# Fitting a minibinder to a flavodoxin-like fold

The surface this binder covers lies mostly toward the C-terminal end of a flavodoxin-like fold domain-containing protein from Bacillales. It takes in parts of two helices, a strand and an extended tail rich in aromatic side chains. The binder meets it with strands, loops and a helix of its own.

Target sequence: MKILVVLAHPDLAQSHVNRTLVEELKKNAEIDIHDLYSSYPDWKICVKKEQVLLEKYNRIILQFPFYWYSMPALMKKWLEEILTPGWAYGEKGNKLAEKEFILAITTGGSAEGYQAGGYNWHTISEYTRPLQATIIRCGGIFLPSFVTYNTKKLTGEELKLRAQQYVGYIKKCEYIPFGH

Starting binder: GNDVVLAVVKGPKDGNVVTFKFYAISDKGEIIQKSDDDGKKYKFADKKDMDKVVKLMDKIEKLIDENPAKNLDEIDKLYKKAVKIVKEDRKKK

Structure prediction before any mutation:
Amino acid sequence: MKILVVLAHPDLAQSHVNRTLVEELKKNAEIDIHDLYSSYPDWKICVKKEQVLLEKYNRIILQFPFYWYSMPALMKKWLEEILTPGWAYGEKGNKLAEKEFILAITTGGSAEGYQAGGYNWHTISEYTRPLQATIIRCGGIFLPSFVTYNTKKLTGEELKLRAQQYVGYIKKCEYIPFGH
Amino acid sequence: GNDVVLAVVKGPKDGNVVTFKFYAISDKGEIIQKSDDDGKKYKFADKKDMDKVVKLMDKIEKLIDENPAKNLDEIDKLYKKAVKIVKEDRKKK
């Protein structure tokens, strides 16, 4: 199975956590990485090129830091522009049908803060429901997200272990296909 | 290592709709990821498939509660059986 990781980080060099996750991904020949911010420094997305790229993969990982309970702006722009009628939805719009999607989210917050009674009151799953709805609307299969909490407190060895767990997680073939 | 064992535990059940609470377990038996909401729902087409999966999830929950590190291989085996049944049930729709 060939995996595409679509990475959205506006300043990857300054993110020790996301950089370490990417370095671990690069050790795996079956994983390709598409860096949105590096590919589009002028924010002028080539829609056809992105669509052709996505068509090649059965599993797509959206990796991003959690900015104001959502993805970085360029990833949102990318989704708005590439999910066109006749390709992603609508008549003959089946190019994402049955493709598997996993969100890979990093946050400075704790798991305890992302629940009722916590600092953020809501879970990560609750905050990502619009993205889940988007994927399902396009016929995709939304798999359970991989969330790395407490990014400022992760040490070198703990972070290295988390990066290894990330790769193991996204490579698993035996997920329950939720929805429906 | 970087191996991850997946598991599901049964949440609420309503007729032929079963809620799945997802777990990812390290090769040392630590829970490294789990569902952070009420779980995800699946509507079974075939009641026999539903009954088999519910039974498997009950066994998985018991093994996790007892000792996930000791029971890791059995959890993995039961989960893979559940995945297979759900995938076959999905084709019946």

All structures and binding outcomes here come from computer modelling, not from measurement. Each mutant carries one replacement in the incumbent, the best design so far, and is compared with it. The binder is 93 residues long, and every residue named with a higher number belongs to the target.

## The second helix, the first strand and a loop

Problem: Binder A82, in the second helix, just grazes target I176. Is the A82W mutant predicted to be worse at binding than the incumbent?

Solution: Yes, far worse. The model cannot place this mutant on the target with confidence. Tryptophan may be too bulky for a space that suits alanine, though without a reliable structure that is a guess.

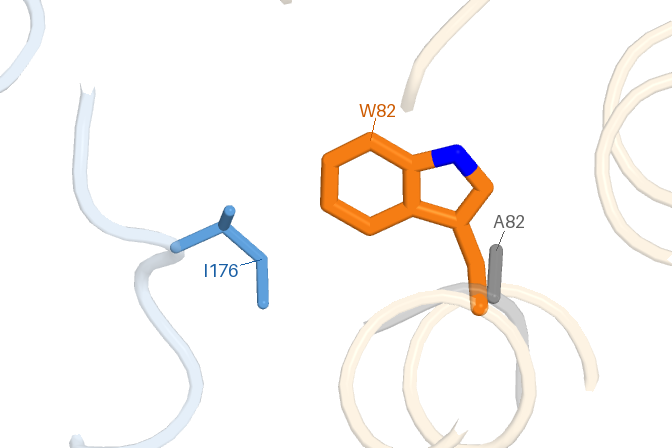
A82W is shown near target I176, with the old side chain gray, the new one orange and target residues blue, as in all the close-ups. The close-ups each come from a single predicted structure, whose polar contacts are dashed; the text counts only contacts that most of the models share.

Problem: Binder K10, in the first strand, makes no lasting contact with the target. Does K10F undermine the incumbent's predicted binding?

Solution: Yes, it undermines it. Phenylalanine also stays clear of the target, so the contacts do not explain the loss.

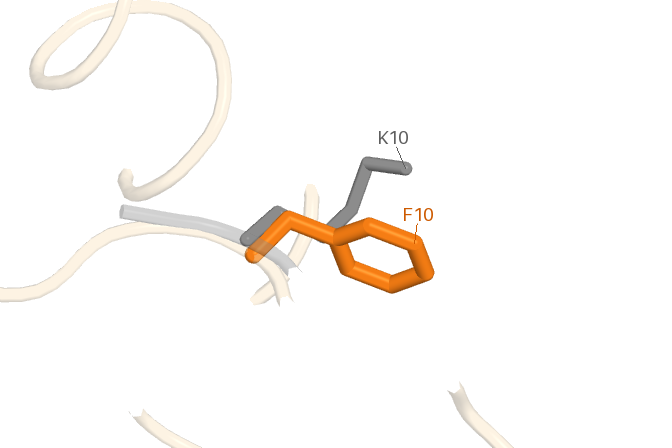
K10F is shown with no target residue near enough to draw.

Problem: Binder D36, in a loop, rests against target T123 and hydrogen-bonds to S125. Is D36A expected to harm binding?

Solution: Yes, severely, and no dependable bound arrangement emerges. Alanine has no side-chain oxygen to accept a hydrogen bond, so the loop probably loses a polar anchor that the starting design needs.

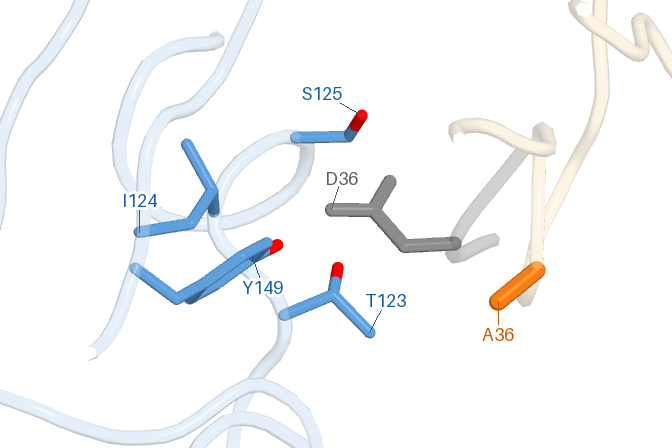
D36A, laid onto the earlier design's pose, is shown with target T123, I124, S125 and Y149.

Problem: Binder K80, in the second helix, lies against target E174. Is the K80E mutant a weaker binder in the model?

Solution: Yes, it is weaker. The glutamate keeps no consistent contact with the target. Its negative charge is probably unwelcome beside E174, where lysine offers a complementary one.

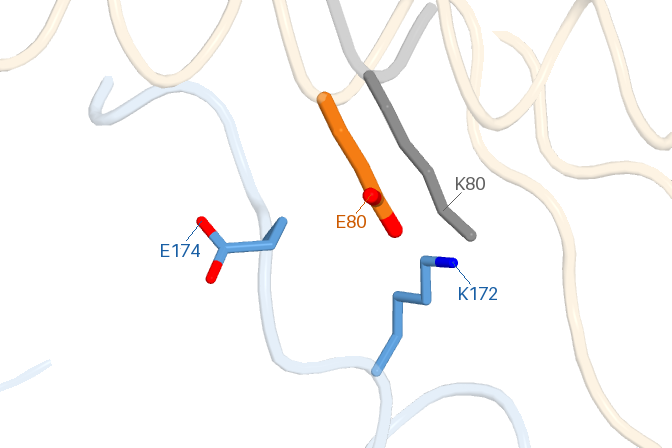
K80E is shown with target K172 and E174.

## Position 40 in the fourth strand

Problem: Binder K40 leans on target F178. Does K40Y undermine what the incumbent is predicted to do well?

Solution: No, it builds on it, and K40Y is carried into the new incumbent. Tyrosine keeps F178, reaches F142 and P144, and hydrogen-bonds to the backbone of S145. Elsewhere, binder V8 meets I176, D36 settles against S125, and the backbone of D38 bonds to R129. A broad ring probably fills this hydrophobic patch better than a slender, charged lysine.

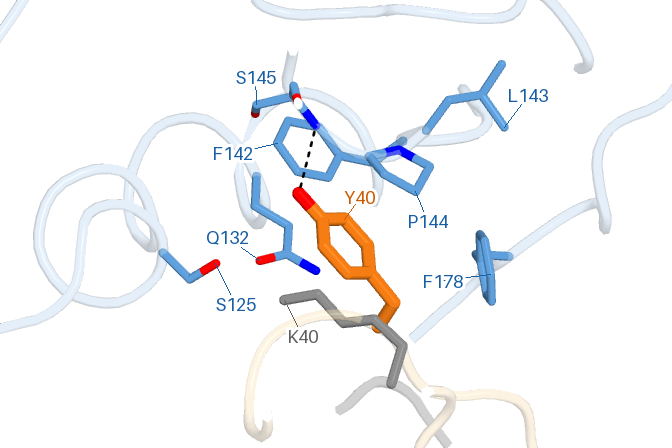
K40Y is shown among target residues including F142, P144, S145 and F178.

Problem: Binder Y40 now touches target F142, P144 and F178 and bonds to the S145 backbone. Is Y40P likely to harm binding?

Solution: Yes, the predicted harm is large. Proline only brushes P144, and binder D36 loses its packing against S125. Proline cannot reach as far as tyrosine, and with no backbone NH it may also distort the strand.

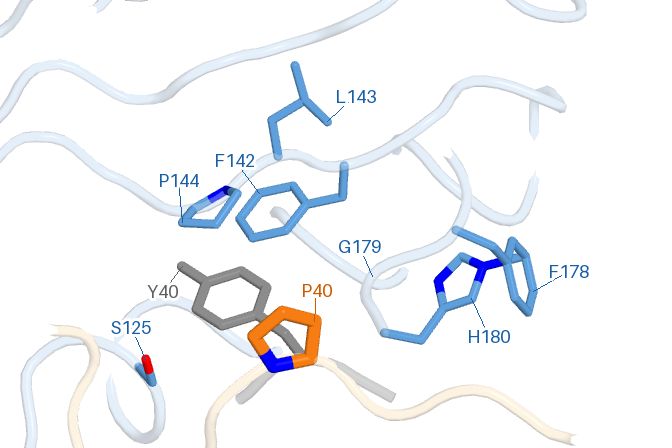
Y40P is shown among target residues including F142, P144 and F178.

Problem: Y40Q puts a polar amide in place of the ring that spans target F142, P144 and F178. Is this mutant predicted to bind worse than the incumbent?

Solution: Yes, it is worse. Glutamine keeps F178 and hydrogen-bonds to Q132, but gives up F142, P144 and S145, while binder D38 loses its backbone bond to R129. The new hydrogen bond apparently cannot make up for the lost aromatic packing.

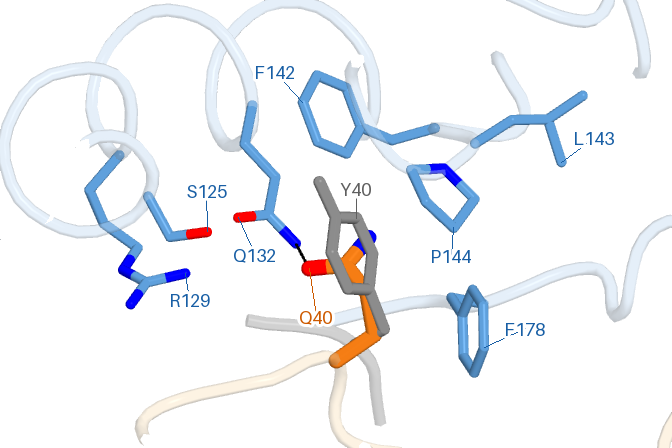
Y40Q is shown among target residues including Q132, F142, P144 and F178.

## The second helix and the third and fourth strands

Problem: Binder D73, in the second helix, has no regular partner on the target. Does the charge reversal D73K undermine modelled binding?

Solution: No, it keeps pace, and the incumbent stays. Lysine finds no partner either, which probably explains the tolerance. Elsewhere, binder K93 gains a bond to the H180 backbone and D38 loses its backbone bond to R129, with little net effect.

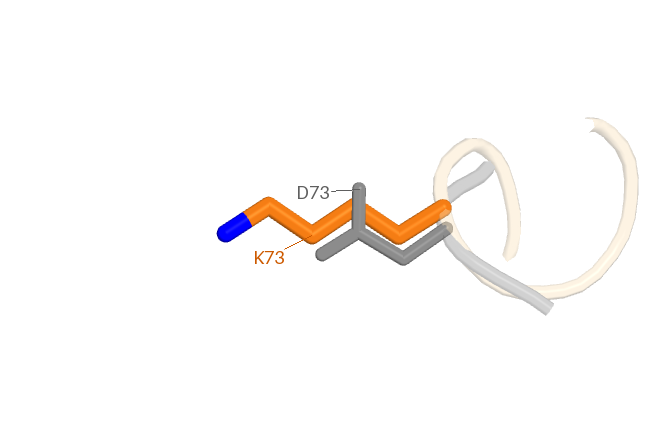
D73K is shown with no target residue in drawing range.

Problem: Binder I32, in the third strand, touches target Q165 and hydrogen-bonds through its backbone to R162. Is I32L expected to be harmful to binding?

Solution: Yes, likely harmful. Leucine keeps Q165 but loses the bond to R162. Binder Q33 lets go of R162 and Y169, and D36 of the S125 backbone, although L6 gains contact with Y169. Isoleucine branches close to the backbone and favors strands, so it may hold this segment in a better position.

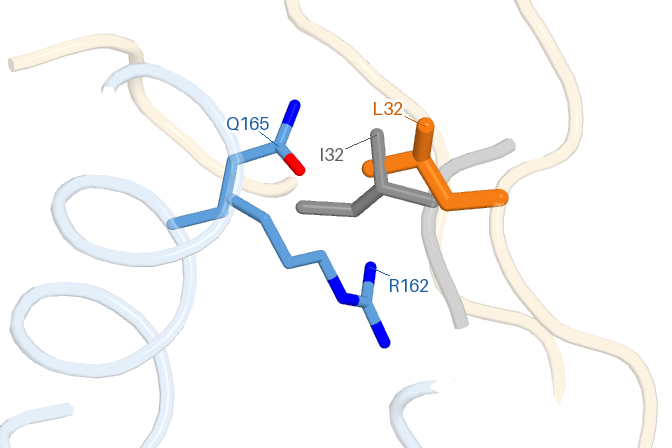
I32L is shown with target R162 and Q165.

Problem: In the incumbent, binder Y42 of the fourth strand only skims target P177 and G179. Is the Y42E mutant computed to be a worse binder?

Solution: Yes, it is worse. Glutamate hydrogen-bonds to the G179 backbone, but binder R90 loses its salt bridge with E98 and D38 its backbone bond to R129. The ring may help hold neighboring binder residues in place, or the added charge may disturb them.

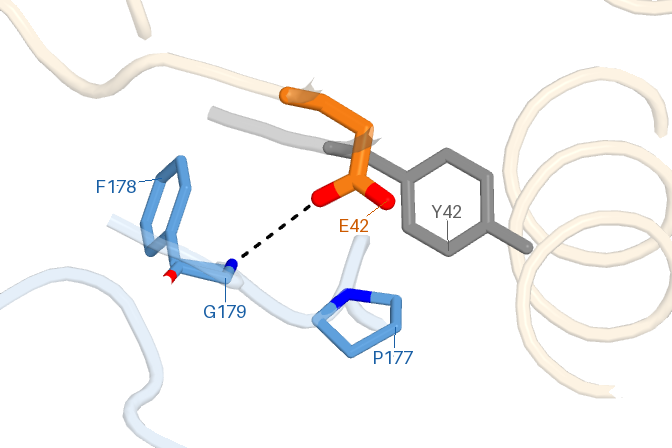
Y42E is shown with target P177, F178 and G179.

## The loop at positions 36 to 39 and the nearby strands

Problem: Binder G39, in the loop before the fourth strand, makes a backbone hydrogen bond to target Q132. Does G39S undermine the incumbent's predicted hold on the target?

Solution: No, it builds on it, and G39S joins K40Y in the new incumbent. Serine keeps the bond to Q132 and adds hydrogen bonds to S125 and R129. Binder D37 takes over from D36 as the partner of T123 and S125, and L6 gains contact with Y169. A small hydroxyl seems well suited to this polar surface, and serine may also steady the loop.

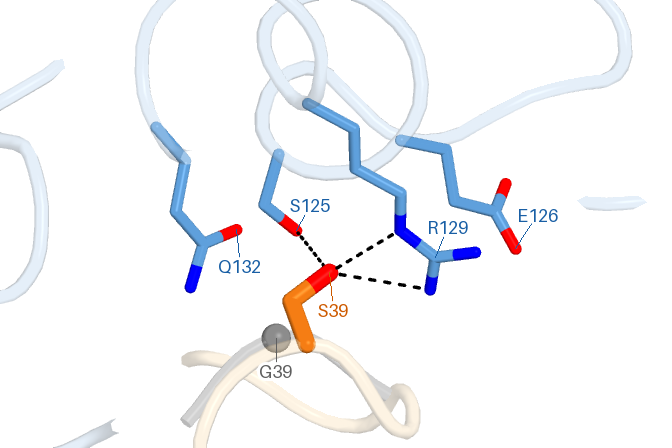
G39S is shown with target S125, E126, R129 and Q132.

Problem: Binder K10 still has no stable contact with the target. Is K10F likely to harm binding in this incumbent?

Solution: Yes, it is again predicted to be harmful. Phenylalanine gains no contact, so the interface offers no explanation. An effect on the binder's own fold is one possibility.

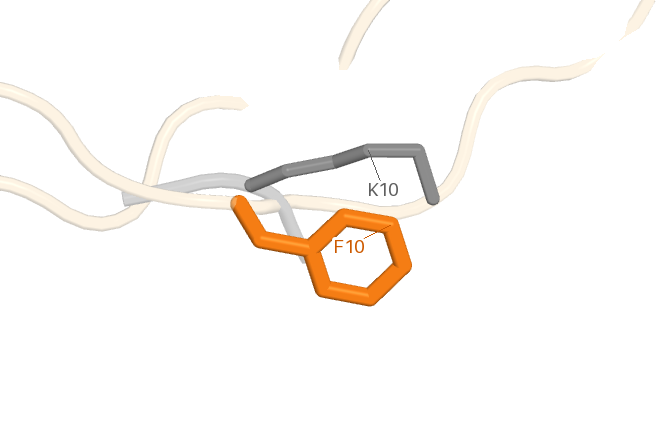
K10F is shown in the newer design, with no target residue close enough to include.

Problem: Binder K41, in the fourth strand, forms a backbone-to-backbone hydrogen bond with target G179. Is the K41F mutant predicted to bind worse?

Solution: Yes, it is worse. Phenylalanine keeps that bond and lies against G179 and H180. However, binder D37 loses its bond to S125, D38 its salt bridge with R129, and K93 its bond to the H180 backbone, while D36 engages T123, I124 and S125. The added packing may cost more in polar contacts than it returns.

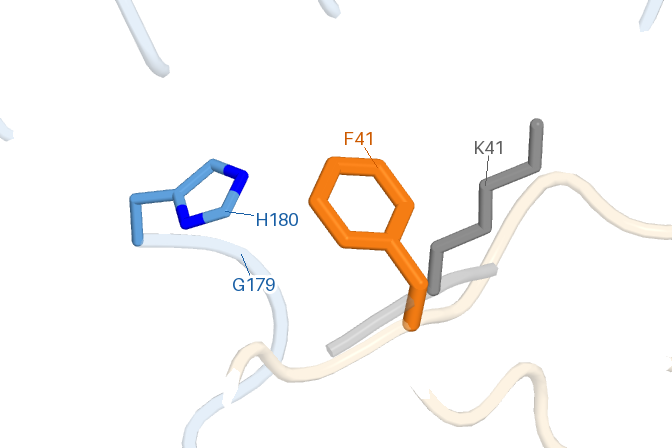
K41F is shown with target G179 and H180.

Problem: Binder D37 sits against target T123 and hydrogen-bonds to it and to S125. Does D37Q undermine the binding expected of the incumbent?

Solution: Yes, it undermines it. Glutamine makes no lasting contact, and binder S39 loses its bond to R129, although D36 steps back in at T123 and S125. The short, charged aspartate probably fits these hydroxyls better than a longer, neutral amide.

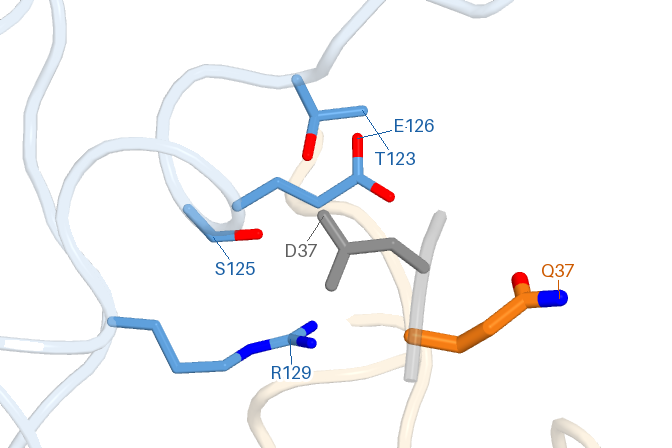
D37Q is shown with target T123, S125, E126 and R129.

## Around the target's last helix and tail

Problem: Binder G1, at the start of the chain, lightly brushes target Q164. Is G1S likely to be harmful to binding?

Solution: No, it is predicted to be neutral, and it is not carried forward. Serine brushes Q164 just as lightly, so this chain end probably contributes little.

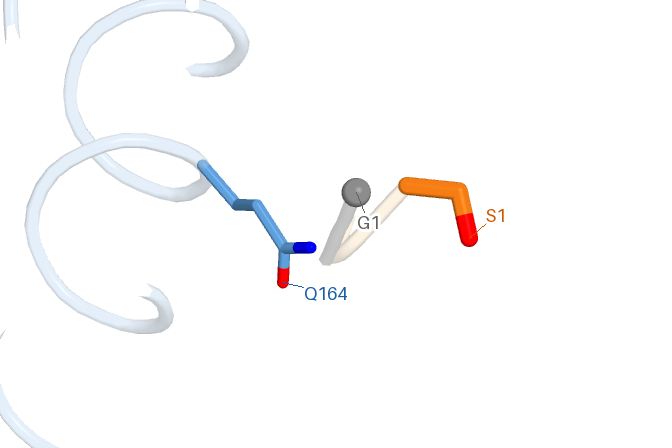
G1S is shown with target Q164.

Problem: Binder F22, in the second strand, nestles against target P144, Y169 and Y175. Is the F22Y mutant worse at binding in the model?

Solution: Yes, it is worse. Tyrosine keeps P144 and meets F178, but leaves Y169 and Y175. Binder L6 also loses K172, and K87 loses P177. The hydroxyl finds no hydrogen-bond partner on the target and probably pushes the ring out of a snug hydrophobic site.

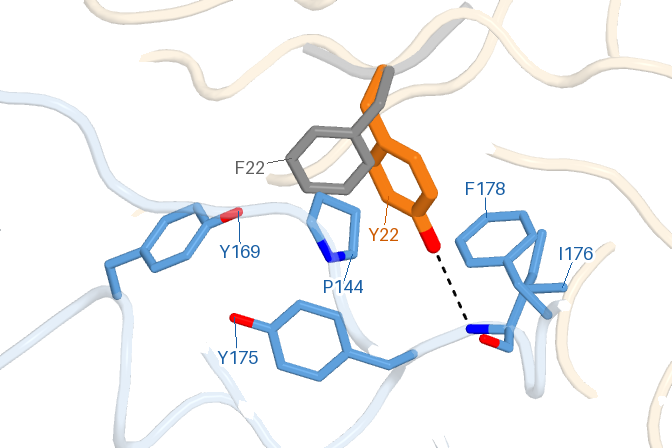
F22Y is shown with target P144, Y169, Y175, I176 and F178.

Problem: Binder R90, in the second helix, forms a salt bridge with target E98 and lies along P177 and H180. Does R90M undermine predicted binding?

Solution: Yes, it undermines it. Methionine preserves the packing, and binder K43 gains a backbone-to-backbone bond with H180, but the salt bridge is gone. The positive charge is probably what makes arginine the better fit.

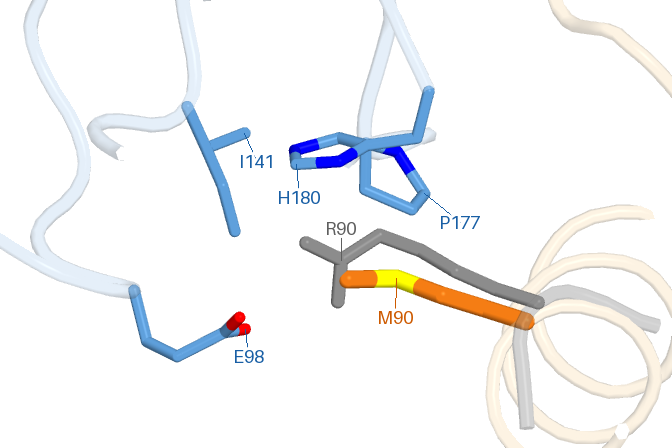
R90M is shown with target E98, I141, P177 and H180.

## What the target wants

The best design carries G39S and K40Y. It is predicted to bind far better than the starting design, and its interface is modelled with confidence.

Final binder: GNDVVLAVVKGPKDGNVVTFKFYAISDKGEIIQKSDDDSYKYKFADKKDMDKVVKLMDKIEKLIDENPAKNLDEIDKLYKKAVKIVKEDRKKK

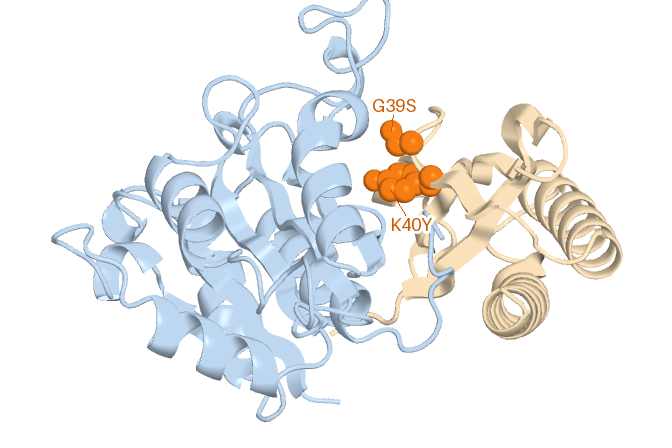
The whole final complex is shown with the target pale blue, the binder pale orange and the side chains that differ from the start as orange spheres.

The predictions favor a hydrophobic center with well-placed polar contacts around it. At binder position 40 they favor tyrosine, spanning target F142, P144 and F178, and at 22 phenylalanine, against P144, Y169 and Y175. Binder V4, L6, F20, V83 and V86 extend the hydrophobic surface, though none is varied here.

Facing target T123, S125 and R129, the model prefers short polar side chains, with aspartate at 37 and serine at 39. D36 is also worth keeping, although it is tested only before the loop's contacts shift. Positive side chains are favored at 80, beside E174, and at 90, opposite E98. Isoleucine at 32, lysine at 41 and tyrosine at 42 appear to support their neighbors' contacts.

The predictions argue against proline or glutamine at 40, a hydroxyl on the ring at 22, acids at 42 and 80, and aromatic rings at 10, 41 and 82. Positions 1 and 73 tolerate the replacements tried. A new contact is best judged alongside those it displaces elsewhere.